The binder covered a largely hydrophobic surface of the bacterial FixB protein, formed by an exposed β-strand edge, the neighbouring face of the sheet and the helices beside it. The binder, an 80-residue miniprotein, met this surface with its second helix, a short strand and its third helix. All structures and outcomes were computed, so each comparison reflects a prediction rather than an assay.

Target sequence: MAGSGHCRDPHRNPGASEQQRDLDKARLVVSVGRGIGSKENISLAEALCQTIGAELACSRPVAENEKWMEHERYVGISNLMLKPELYLAVGISGQIQHMVGANGAQTIFAINKDKNAPIFQYADFGIVGDALKILPALTAALAR

Starting binder: MHDSIVFRSLEALEELPRELEEVKELEAKGGDEEEIRKLKERLREKFRALKEQRMIIEATDEELKEVASFFKFLIRLLRL

This is the structural model for those sequences.
Amino acid sequence: MAGSGHCRDPHRNPGASEQQRDLDKARLVVSVGRGIGSKENISLAEALCQTIGAELACSRPVAENEKWMEHERYVGISNLMLKPELYLAVGISGQIQHMVGANGAQTIFAINKDKNAPIFQYADFGIVGDALKILPALTAALAR
Amino acid sequence: MHDSIVFRSLEALEELPRELEEVKELEAKGGDEEEIRKLKERLREKFRALKEQRMIIEATDEELKEVASFFKFLIRLLRL
């Protein structure tokens, strides 16, 4: 075997989506659940990701039931288990199957309109409110 | 009670971003590195104390700006 200096990066693949390959190493993750409301509303999370340099993830129902995002992006016991510095959970209820994949984060920040959502038992910080108003406000504050 | 905790936390959320900017200004001017390191450590310690309080806020439209300002501080702190 030639001892070439060219090695394939297991987390970087030519032709693959950079966001999909970067999730396991991401420092900042924004993750959406069904509470985002629609596939179209995911653009609000994408805008925040672009603004802060975060990678986009989702819950299993978003990927498998709604099919709003790729299967490779869902967080939980049967797929991604992430350890970012920040996990921003948007419209995610916080079931244990999901949280096993997210609970390694250094900081969990939750946005959910249901104050009784289990996610708030895991979150270090939380906002009870409408993600459709909150996400643009976060993006606007960071764009300045 | 809850309102009192939120009020005190929101004041800290305003003060911490100002402290972060002061650290960045000192860095930009080539200030004393040991002083800068101590200021950064103190800032991170204050942040850890906030995390332990587990602040859950029902955000009104008026409070969105303050919450967004806190989120901005968090992002900037992580890049420090």

Each candidate carried several binder edits and was compared with the parent sequence, meaning the best design up to that point.

The predicted change in binding for F70A/F71R/K72Y/I75T was a large decrease. In the parent's third helix, F70 had rested on target F109 and F125, F71 had filled a pocket including target L48, L86, F109 and L138, and K72 and I75 had touched target L142. The candidate could not be placed reliably. Introducing charge and polarity while removing aromatic bulk probably suited this nonpolar patch poorly.

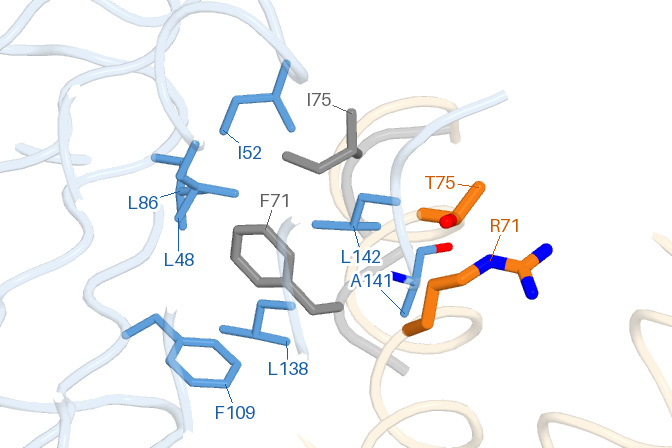
F71R and I75T near target L48, I52, L86, F109 and L142, with old side chains in gray, new ones in orange and target residues in blue. Here and below, any dashes link polar atoms that lie close in one sampled model; the text goes by what most predictions agree on, which may be fewer bonds.

In terms of predicted binding, M55L/V67M/R76N/L78I made the binder superior to the parent sequence. The longer M67 reached target F109 as well as I127, and I78 shifted from target L86 to L28 and E85 while keeping its backbone hydrogen bond to target R27. On the strand, L55 stayed paired with target G126 but not D124; position 76 remained off the interface. Broader nonpolar coverage may explain the gain, and these edits were carried forward.

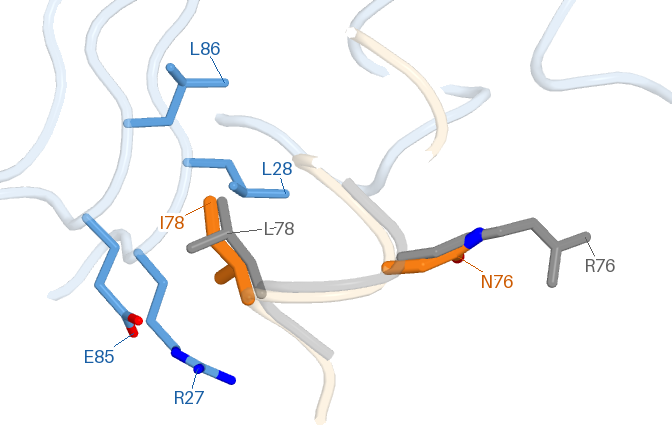
L78I and R76N, shown with target R27, L28, E85 and L86.

With L55K/I57K/E58D/R79A in place, the target was predicted to be engaged less well. Both lysines preserved strand pairing, but K57 lost the packing against target I127, and the shorter D58 only grazed target V128. A79 gave up the hydrogen bond to the backbone of target I52. Backbone pairing apparently could not offset these side-chain losses.

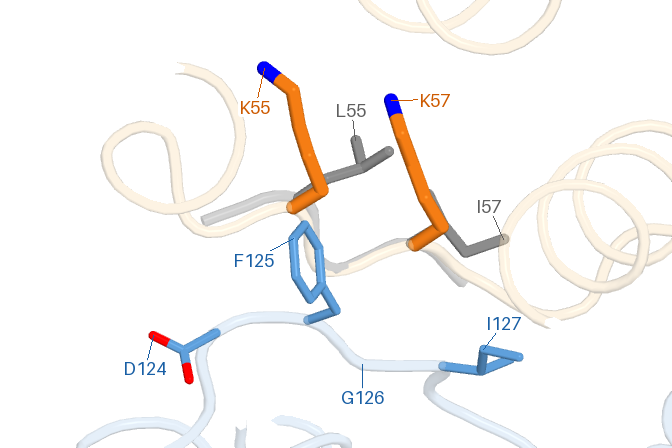
L55K and I57K beside target D124, F125, G126 and I127.

Comparing F47W/R54K/K72L/R79E with the parent sequence gave a large predicted advantage to the parent. In the loop before the strand, R54 had hydrogen-bonded to the backbone of target F120, Q121 and A123, whereas K54 reached only Q121. E79 lost the bond to target I52, plausibly because a carboxylate cannot donate to a backbone carbonyl. W47 added target T107 to its contact with F125, and L72 still met target L142.

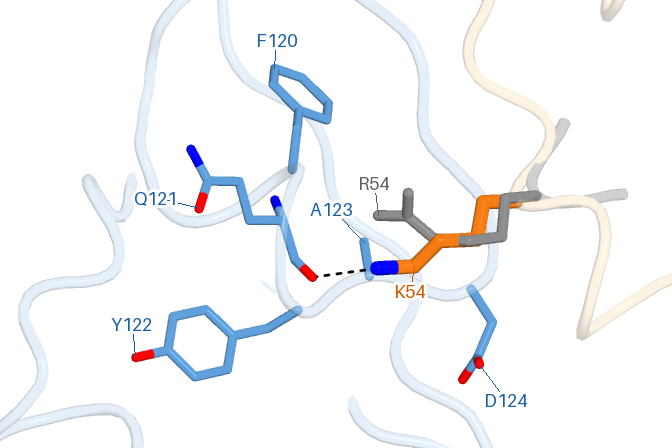
R54K beside target F120, Q121 and A123.

Predicted binding with R54K/I75V held about level. Here K54 bonded to the backbone of target Q121 and A123, and the smaller V75 kept target I52 and L142 while losing L28. Lysine at 54 was therefore unlikely to explain the preceding drop by itself. The parent was retained.

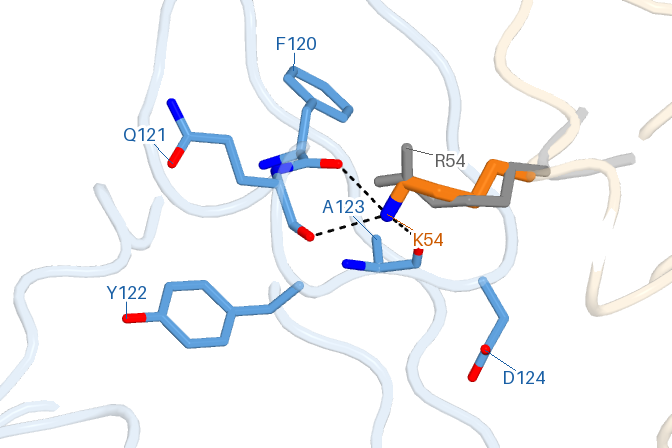
R54K with the target segment from F120 to D124.

For E58R/D61H/F70Y/R79G, the computed change in binding was a large decrease. R58 scarcely reached target V128, H61 lost the salt bridge to target K133, and Y70 kept target F125 but not F109. G79 lost the bond to target I52 and, as a glycine, may have loosened the helix end. The damage was too dispersed to assign to one edit.

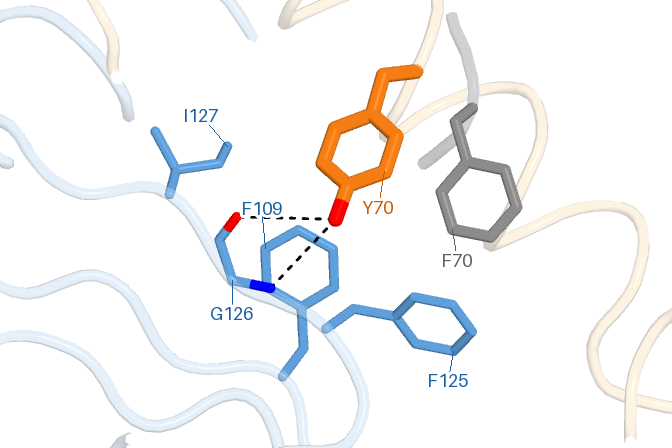
F70Y near target F109, F125 and I127.

As modelled, I57V/L64F/F70L/K72R left the binder on par with the parent sequence, which was kept. V57 preserved strand pairing and contact with target I127, and R72 still lay against target L142. F64 traded target K133 for I127 and L138, while L70 lost target F109 and the binder's D61 lost its salt bridge. Gains and losses may have cancelled.

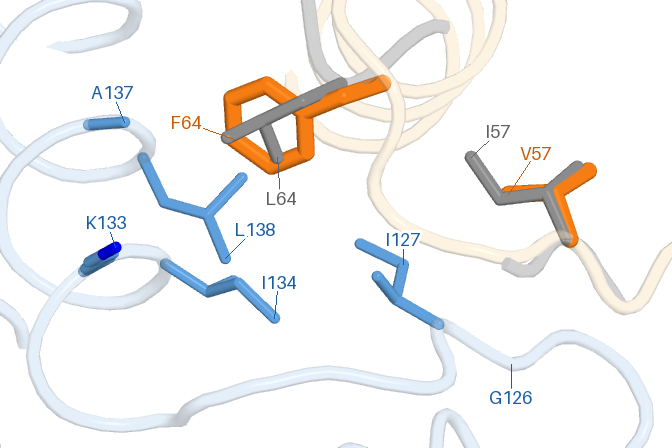
L64F and I57V among target I127, K133, I134, A137 and L138.

With F47V/E58Y/F71M/I75L in place, predicted engagement was poorer than the parent's. V47 no longer reached target F125, and M71 kept target F109, L138 and L142 but lost L48, L86 and L88. Y58 and L75 retained their predecessors' contacts, which pointed tentatively to the removal of the aromatic rings at 47 and 71.

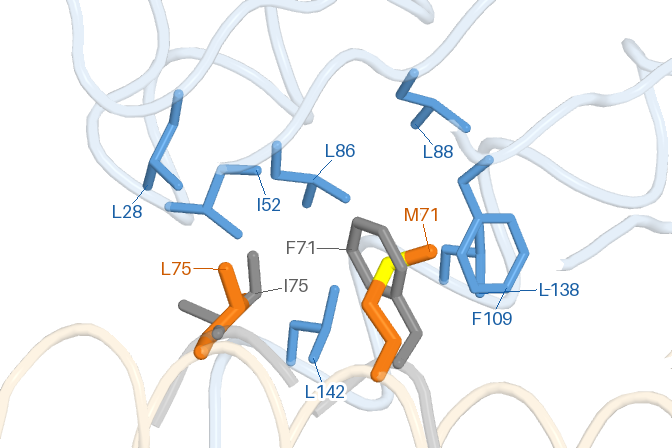
F71M and I75L among target L28, I52, L86, L88, F109 and L142.

Set against the parent sequence, D61S/L64Y/A68I/I78T had the predicted advantage. The larger I68 spanned target A137 and L138, where alanine had touched only L138, and Y64 settled on target I127 and I134, leaving K133 and A137. T78 added a hydrogen bond to target R27. S61 gave up the salt bridge to target K133, which thus seemed dispensable. Fuller packing may have contributed, and this candidate became the parent.

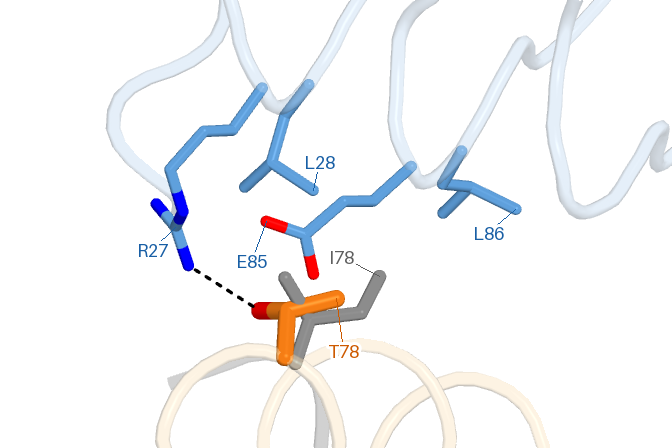
I78T beside target R27, L28, E85 and L86.

Predicted binding with L74I/T78I improved. I74 regained target L86, lost in the previous step, while keeping F109 and F125. Restoring I78 removed the added hydrogen bond to target R27 but preserved the backbone bond and the packing on target L28 and E85. Nonpolar fit plausibly outweighed that polar contact, and both edits were adopted.

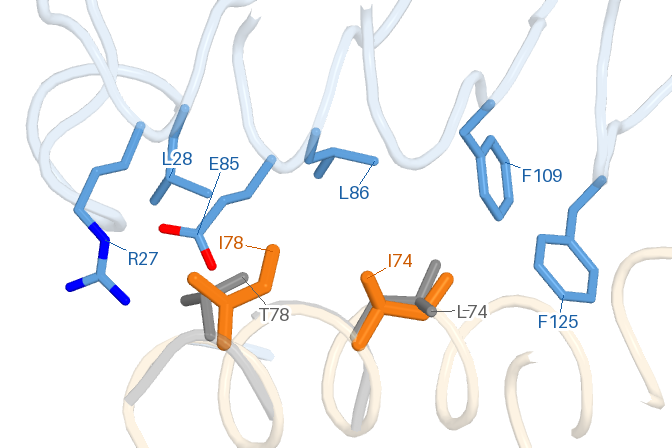
T78I and L74I with target R27, L28, E85, L86, F109 and F125.

The predicted effect of K51V/I57L/Y64E/K72N was a large decrease in binding. In the second helix, V51 could not make the lysine's hydrogen bonds to target T107 and the Q106 backbone. L57 lost its strand pairing with target G126 and V128, perhaps because leucine favors strands less than β-branched residues do. E64 lost target I127 and put a charge against I134, while N72 still touched target L142.

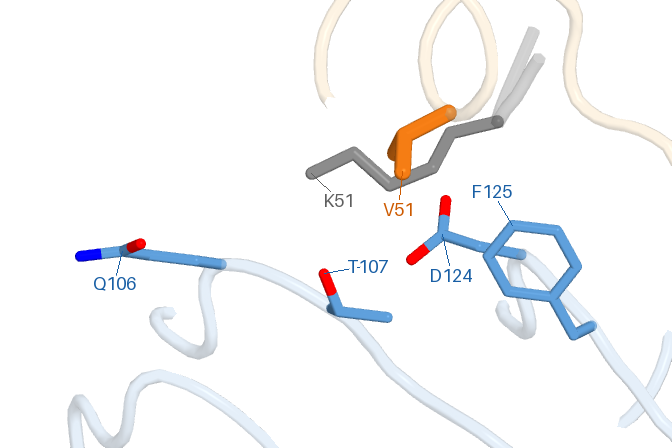
K51V beside target Q106, T107, D124 and F125.

For predicted binding, L50A/F70I made the binder inferior to the parent sequence. In the second helix, A50 lost the leucine's contact with target F125, whereas I70 still touched that ring. The binder's I68 also slipped off target A137. Thinner cover around target F125 was one possible cause.

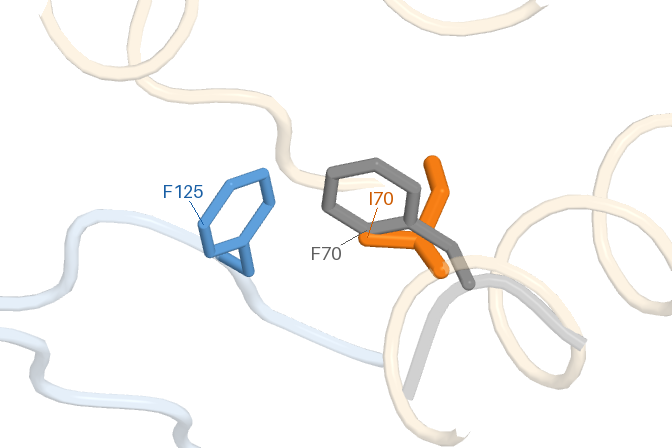
F70I beside target F125.

With R54E/A59N/I78K/R79S in place, the target was expected to be engaged far less well. E54 lost the backbone bond to target Q121 and brought a negative charge near target D124. K78 lost target R27 and L28, and S79 no longer bonded to target I52. N59 stayed paired with target V128, suggesting that the trouble lay with the other edits.

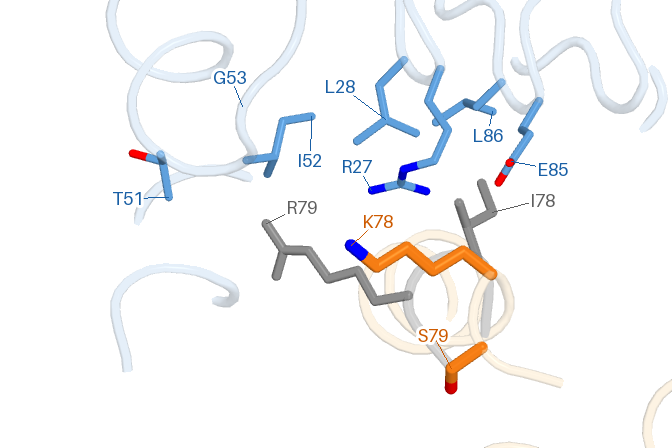
I78K and R79S near target R27, L28, I52 and E85.

L50A/E62P versus the parent sequence was roughly a predicted tie, and the parent stayed. This time A50 did touch target F125, and loop position 62 made no lasting contact before or after. The earlier loss with L50A/F70I therefore probably involved F70I, alone or in combination, although the contacts did not show why.

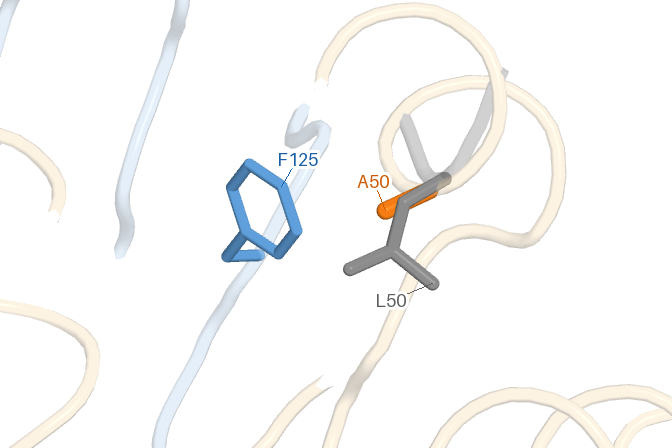
L50A beside target F125.

Predicted binding with R54L/L55V/Y64M/I78Y worsened sharply. The side chain of L54 could not hydrogen-bond to target Q121. Y78 left target L28 for Q106 and T107, bonding to the latter. V55 kept strand pairing and added target F125, and M64 still met target I127 and I134, so positions 54 and 78 were the likelier causes.

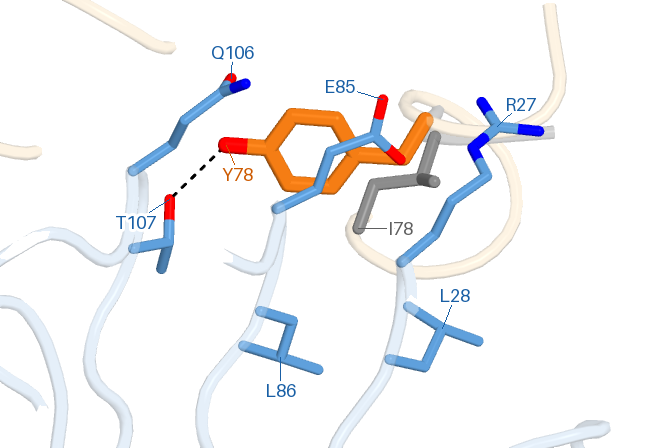
I78Y with target R27, L28, E85, Q106 and T107.

The computed change for R54Y/L55K/F70M/I78K was a large decrease in binding. Y54 lost target Q121, and K55 lost its pairing with target D124 and G126. K78 gained a hydrogen bond to target Q106 but left L28, while M70 stayed on target F125. The new polar contact apparently did not compensate for the disturbed loop and strand.

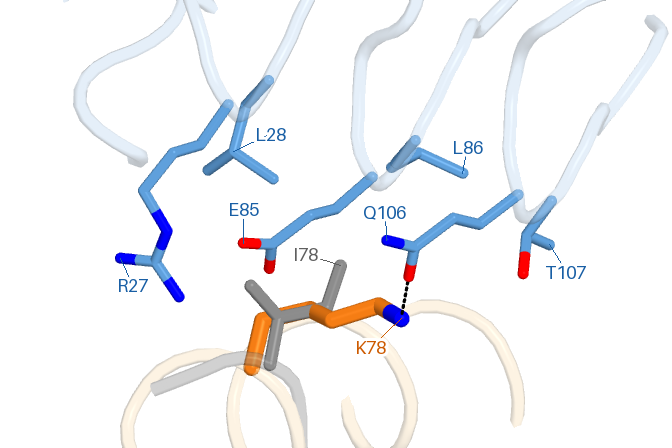
I78K with target R27, L28, E85 and Q106.

The best design overall was the candidate produced by L74I/T78I. It differed from the start by M55L/D61S/L64Y/V67M/A68I/L74I/R76N/L78I, had a confidently modelled interface and was predicted to bind far better than the starting binder.

Final binder: MHDSIVFRSLEALEELPRELEEVKELEAKGGDEEEIRKLKERLREKFRALKEQRLIIEATSEEYKEMISFFKFIINLIRL

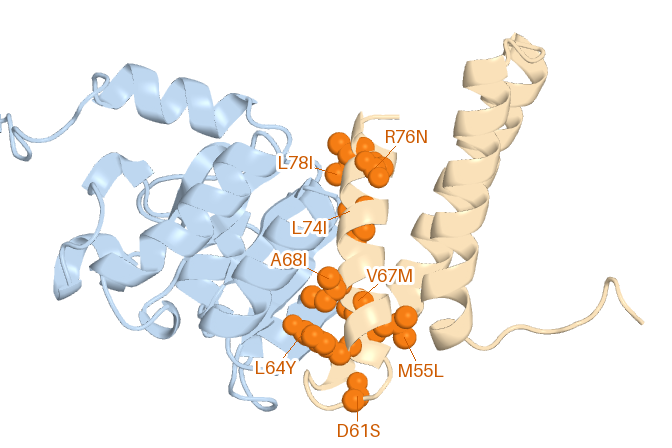
The final complex, with the target in pale blue, the binder in pale orange and side chains that differ from the start as orange spheres.

Although no edit was tested alone, the predictions favored a binder whose residues 55–59 paired with the target strand from D124 to V128, with isoleucine or valine at 57 against target I127. They also favored a well-filled hydrophobic face on the third helix: Y64, M67 and I68 over target F109, I127, I134, A137 and L138; phenylalanine at 71 in the central pocket; and aliphatic residues at 74, 75 and 78 against target L28, I52, L86 and L142. The binder's F47 and F70 covered target F125.

At the rim, the predictions favored long, basic hydrogen-bond donors on the binder: K51 for target Q106 and T107, arginine or lysine at 54 for the target Q121 backbone, and R79 for the target I52 backbone. The salt bridge from binder position 61 appeared expendable, and alanine at 50 was tolerated in one setting. Candidates fared worse when they removed those donors, placed charge on the hydrophobic face, shrank the aromatic residues at 47 and 71, or disrupted the strand pairing.